# Side-chain swaps in a minibinder against acetoacetate decarboxylase

The target is acetoacetate decarboxylase from Cyanophyceae.

Target sequence: MTYPPAPWYLYGNALVSFHLIDVEKARPLVPGDFEIVSVLPGKTFGALYLSVYEANSTLQYHELIVGAALVRYGNQIGTWISHIYVDDSDSLAGGRNIWGLPKEMAEFSWGDRTVSVMQGSRSLCQVDYGPAGLPLSLWGKSKISGDVFSGLDQDILLFTGNFEAQLRWVQCNLMIPPESPFTALHLGHPWLTIQMHDLAFTANAPTIVGQSSRP

Starting binder sequence: NNKDPNFGEFLAFAFEILIEMLKDRIRDIEENGHRMDPEDARRELAESKEKLRLLKIILKMARELLQ

None of these binders has been made or assayed, so all structures and effects on binding are predictions.

## Design 1: F15H

F15H, in the binder's first helix, scores far below the starting design and is dropped. F15 rests against target F45, whereas the histidine variant cannot be placed on the target with confidence. Weakening an aromatic contact may be costly in this background, but the contacts cannot establish the cause.

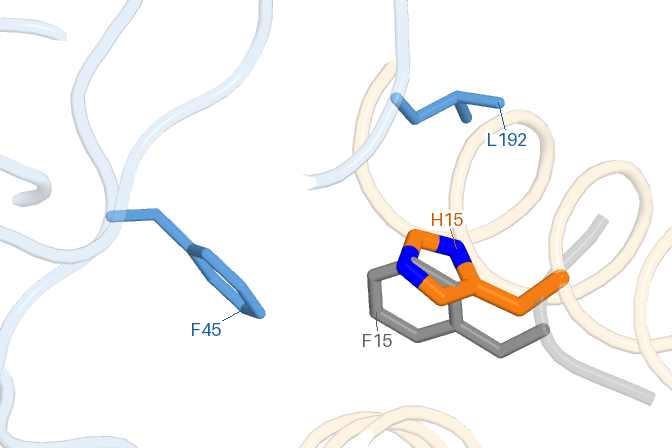
The F15H swap beside target F45 and L192, with the old side chain gray, the new one orange and target residues blue. Here and below, any dashes link polar atoms that lie close in one sampled model; only those that persist from model to model count as bonds in the text.

## Design 2: F10N

The predicted effect of F10N is strongly negative, so the start remains the best design so far. From the first helix, F10 reaches a hydrophobic patch formed by target L136, I144, L167 and I194. With asparagine, no reliable binding mode emerges, probably because a small polar amide cannot cover that surface.

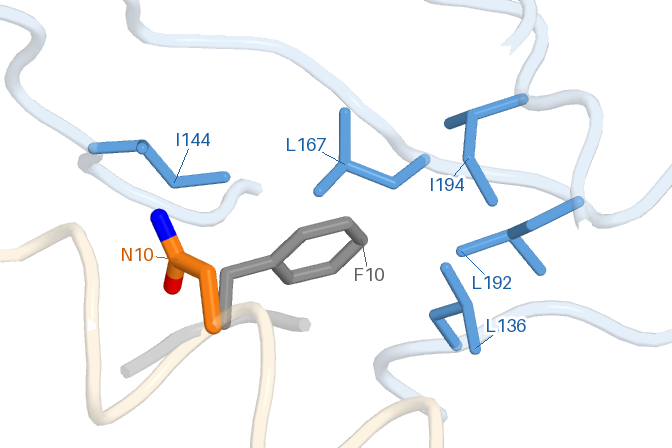
F10N laid onto the earlier design's pose, with target L136, I144, L167, L192 and I194.

## Design 3: N6S

N6S scores about level with the start and is not kept. Either side chain at this position in the binder's N-terminal loop only grazes target I144 and S145, so little seems to depend on the choice. Binder P5 picks up a contact with target K143, to no evident benefit.

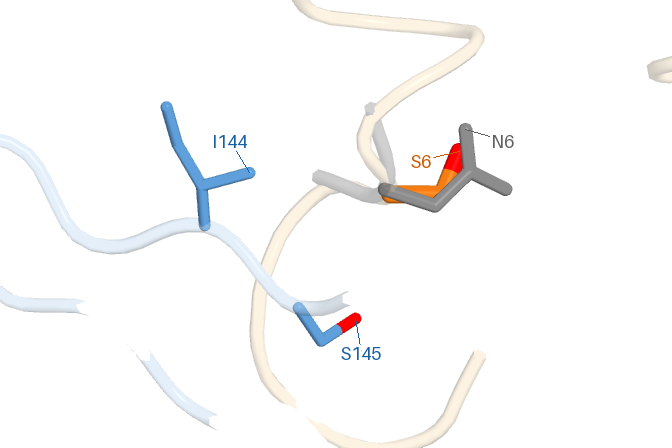
N6S next to target I144 and S145.

## Design 4: M36D

M36D leaves predicted binding essentially unchanged, and methionine stays. Neither residue at this binder loop position keeps in contact with the target, which is probably why the added charge is tolerated. Elsewhere, binder M21 settles against target W169.

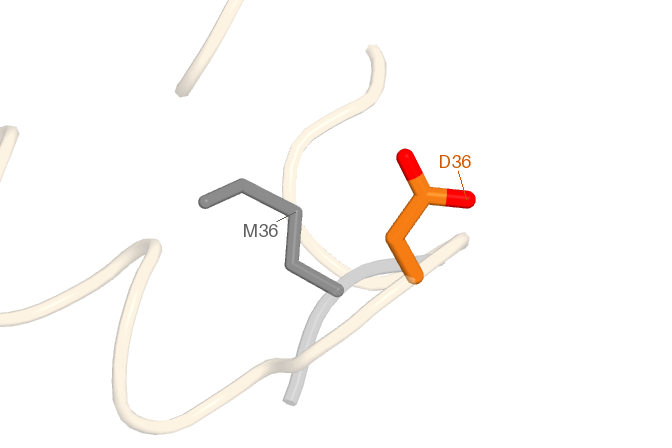
M36D, with no target residue near enough to be drawn.

## Design 5: F7L

With F7L, the binder is about as likely to bind as the start, by the model, and the swap is set aside. F7, early in the first helix, lies against target F18, I144, S145, G146, F163 and M196. Leucine keeps only the packing with F18, along with the backbone hydrogen bond to target S145. The ring's broad footprint apparently counts for less than its size suggests.

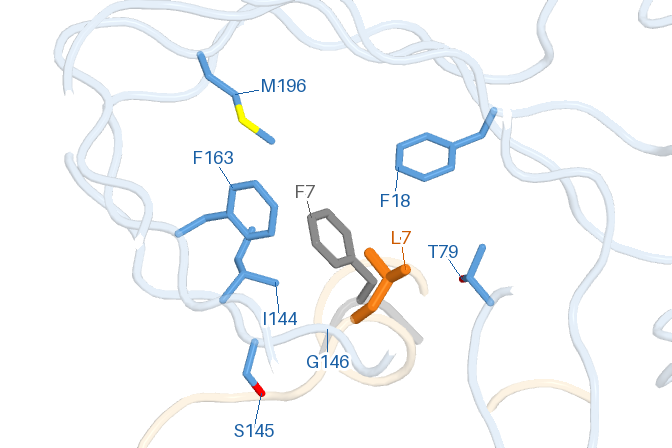
F7L among target F18, I144, S145, G146, F163 and M196.

## Design 6: M61R

M61R is predicted to bind better than the start and becomes the best design so far. Methionine, on the second helix, leans on target V39. Arginine preserves that contact and adds a hydrogen bond to the backbone of target S38. Reaching this loop with a polar group plausibly accounts for the gain, even though it brings a positive charge near target R72.

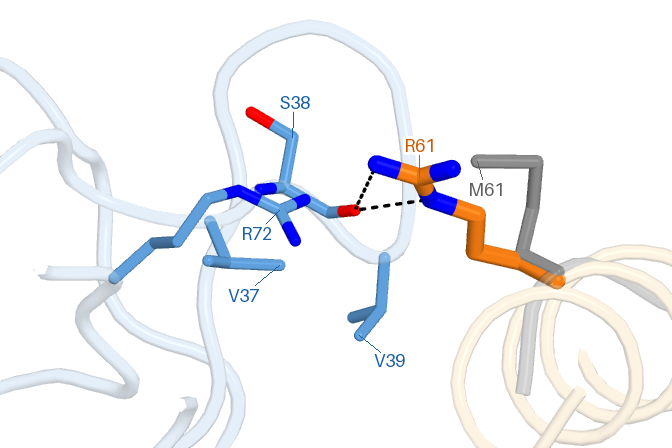
M61R with target V37, S38, V39 and R72.

## Design 7: D4K/L65H

Adding D4K/L65H gives a design that scores far below the M61R binder, and both swaps are discarded. In the N-terminal loop, D4 lies against target K143, while lysine only brushes target S145 and N162. On the second helix, L65 covers target V37 and I77, while histidine hardly reaches target R72. Binder R61 also loses its packing against target V39. Repulsion from K143 and lost hydrophobic contact are both plausible causes, and this pair cannot separate them.

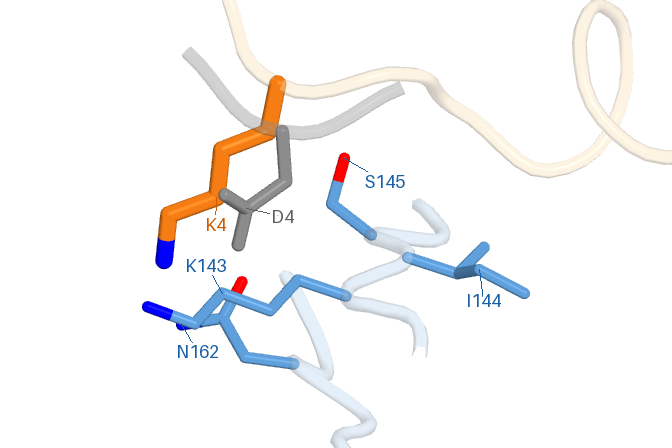
The D4K swap near target K143, I144, S145 and N162.

## Design 8: K51R/L54H

K51R/L54H has a negative predicted effect, leaving M61R alone as the best design so far. Both positions are on the second helix, where K51 lies along target W191 and L54 touches target L40 and W191. Arginine makes no lasting contact, and histidine only skims those residues. Poorer coverage of this nonpolar surface is the likely cost, though neither swap can be blamed individually.

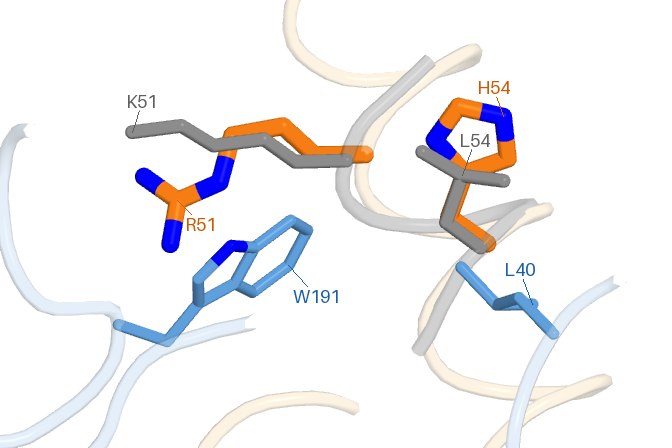
K51R/L54H facing target L40 and W191.

## Design 9: F15H

F15H, now made alongside R61, scores above the best design so far and is carried forward. Histidine retains the phenylalanine's contact with target F45 and adds a hydrogen bond to target W191. Around it, binder K51 bonds to the W191 backbone and binder I58 packs against that residue, while binder F7 leaves target F18.

Closer engagement of W191 may explain the gain. Yet the same swap scores far below the start when position 61 is methionine, and the contacts do not explain the reversal.

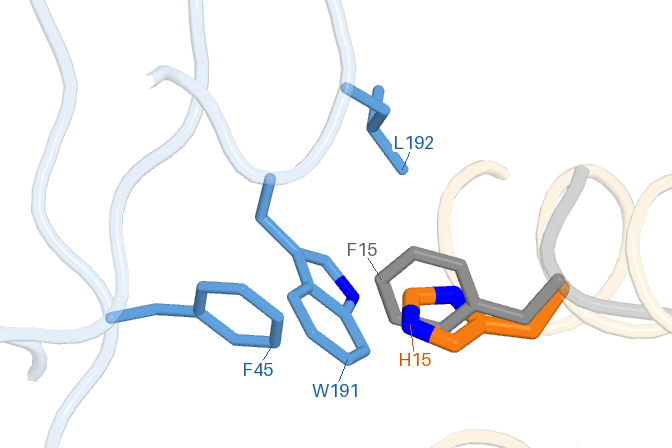
F15H with target F45, W191 and L192.

## Design 10: L55A

L55A makes the F15H/M61R binder more likely to bind, by the model, and is kept. Leucine on the second helix presses against target W191, which alanine scarcely reaches. Meanwhile, binder L18 shifts from target W169 to W191, and binder M21 takes up contact with W169. Removing bulk may let the first helix seat better against these tryptophans.

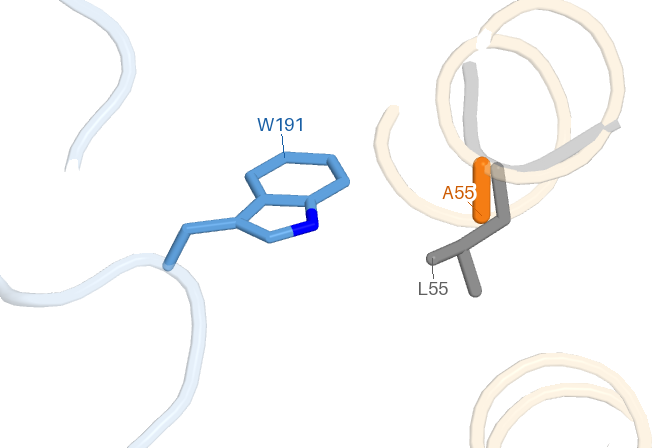
L55A beside target W191.

## Design 11: P5S/M21W

The P5S/M21W design is predicted to bind worse than F15H/L55A/M61R and is dropped. Serine keeps the loop's backbone pairing with target S145 and gains a further hydrogen bond there, but loses proline's contact with target K143. On the first helix, tryptophan gives up methionine's contact with target W169 and finds no stable partner, perhaps because it is too bulky. Binder F10 also loses target L167. Either swap could be responsible.

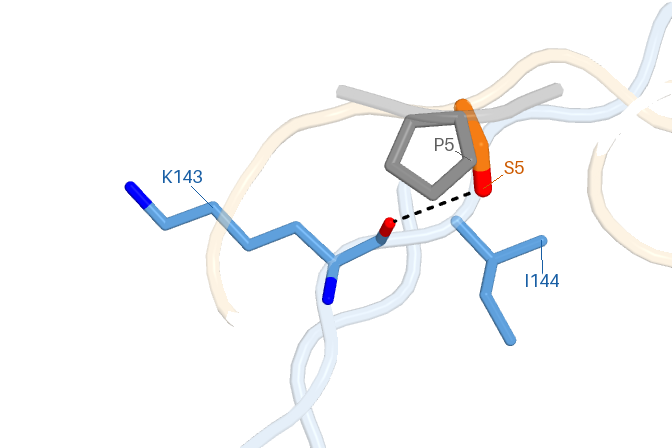
The P5S swap next to target K143 and I144.

## Design 12: R61Q

For R61Q, the predicted effect is neutral, and the best design so far retains arginine. Glutamine makes the same hydrogen bond to the backbone of target S38 and the same contact with target V39. This suggests that the position needs a long hydrogen-bonding side chain and that the charge is dispensable.

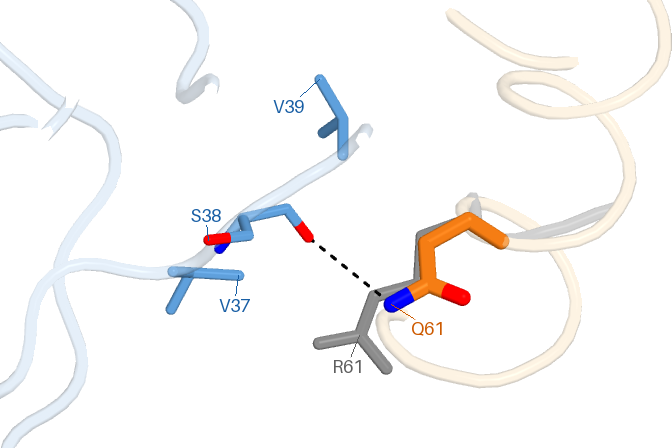
R61Q along target V37, S38 and V39.

## Design 13: F10K

F10K is much less likely to bind than the best design so far, by the model, so phenylalanine stays. Lysine abandons target I144, L167 and I194 and instead forms hydrogen bonds with target S145. Binder P5 and F7 lose their backbone pairing with S145, and binder D4 comes off target K143. New contacts from binder F7 to target I77 and binder I58 to target V39 do not compensate. As with asparagine, a polar group appears unable to replace the ring on this hydrophobic patch.

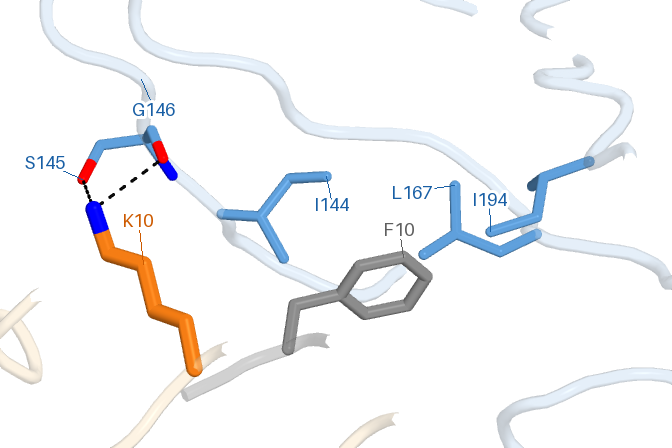
F10K with target I144, S145, G146, L167 and I194.

## Design 14: P5M/F7M

P5M/F7M has a positive predicted effect, and both swaps join F15H/L55A/M61R in the best design so far. At position 5, proline's packing against target K143 gives way to a backbone hydrogen bond with that residue. M7 gains contact with target G146, and both positions keep their backbone bonds to target S145. Unlike proline, methionine has a backbone NH to donate, which could extend the pairing along the target strand. Neither swap is tested alone, so the credit belongs to the pair.

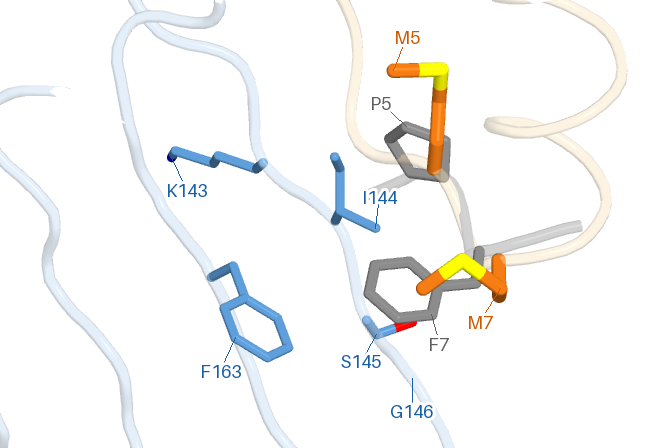
P5M/F7M alongside target K143, I144, S145, G146 and F163.

## Design 15: D4I/M7L

D4I/M7L scores on a par with the best design so far and is not adopted. Where aspartate touches target K143, isoleucine also reaches I144 and S145. Leucine loses methionine's contact with target G146 but holds the backbone bond to S145. The swaps may offset each other, or both may matter little.

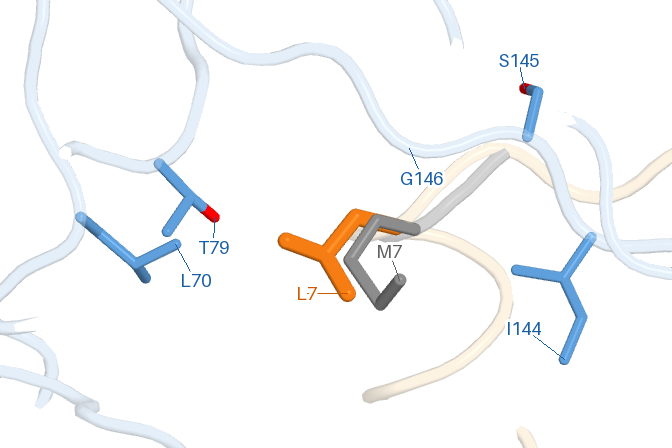
The M7L swap among target L70, T79, I144, S145 and G146.

## Design 16: G8V

The G8V variant is predicted to bind about as well as the best design so far, which keeps its glycine. G8, in the first helix, has no persistent target contact, and valine only just reaches target I77. Binder M7 loses target G146 and binder L18 loses target W191, without an apparent net cost.

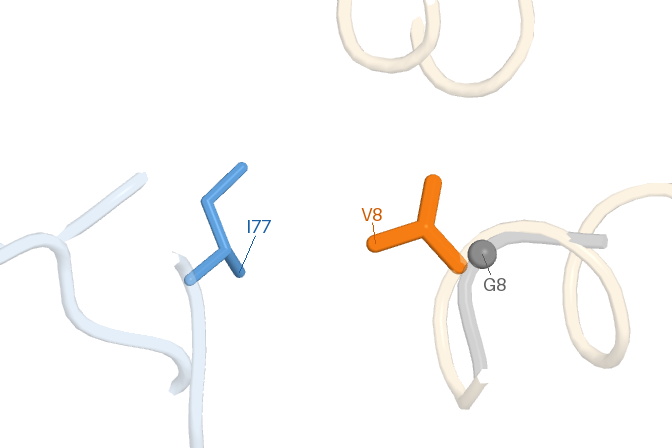
G8V near target I77.

## Design 17: D4Y

D4Y makes the binder neither more nor less likely to bind, by the model, and is left out. Tyrosine keeps the aspartate's contact with target K143, spreads onto target I144, N162 and E164, and forms a hydrogen bond with E164. The backbone of binder M5 gains a bond to target S145, while binder M7 loses target G146. Added contacts so near the chain end may be too mobile to help much.

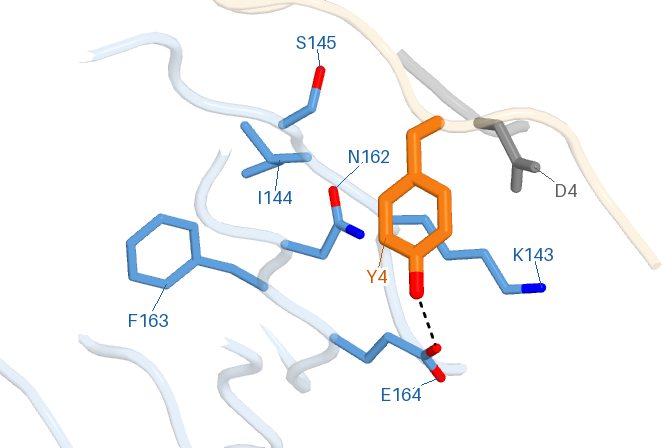
D4Y with target K143, I144, S145, N162, F163 and E164.

## Design 18: D4I

D4I on its own scores about the same as the best design so far, so aspartate remains. Isoleucine adds target I144 to the existing K143 contact, and binder M7 again slips off target G146. As with tyrosine, a wider footprint at position 4 brings no predicted advantage.

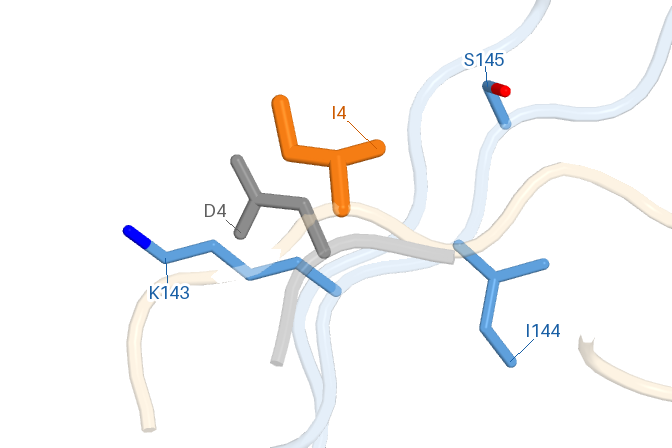
D4I beside target K143, I144 and S145.

## The best design: P5M/F7M/F15H/L55A/M61R

Design 14 is the best overall and is predicted to bind far better than the start, with a confidently modelled interface.

Final binder sequence: NNKDMNMGEFLAFAHEILIEMLKDRIRDIEENGHRMDPEDARRELAESKEKLRLAKIILKRARELLQ

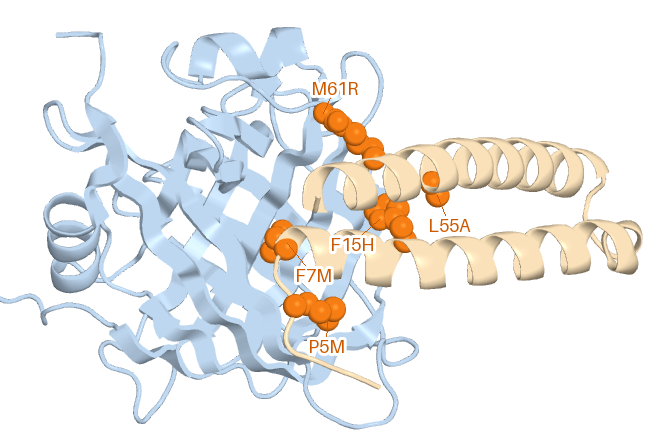
The whole final complex, with the target pale blue, the binder pale orange and the side chains that differ from the start as orange spheres.

## What this target wants from a binder

The predictions favor a largely hydrophobic helical face with a few well-placed hydrogen bonds. On the first helix, binder F10 covers target F18, L136, I144 and L167 in the final model, and both polar replacements score far below it. Binder F13, I17 and M21 extend the nonpolar surface over target L136 and W169. On the second helix, binder L54, I57 and I58 gather around target L40, and binder L65 meets target V37 and I77. Leucine is the safer choice at 54 and 65, although the evidence against histidine comes only from paired swaps. The same caveat applies to avoiding lysine at binder position 4, tryptophan at 21 and arginine at 51.

Around target W191, the models favor a small side chain at binder position 55 and a hydrogen-bonding histidine at 15, though that histidine helps with R61 present and is strongly disfavored in the starting sequence. Binder position 61 suits a long polar side chain, arginine or glutamine, that can lie on target V39 and bond to the S38 backbone.

Along the target strand from K143 to S145, the predictions favor backbone pairing through binder positions 5 and 7, with methionine at both preferred to the original proline and phenylalanine. Leucine is tolerated at 7, and extra side-chain contact from binder position 4 or 8 brings no predicted gain.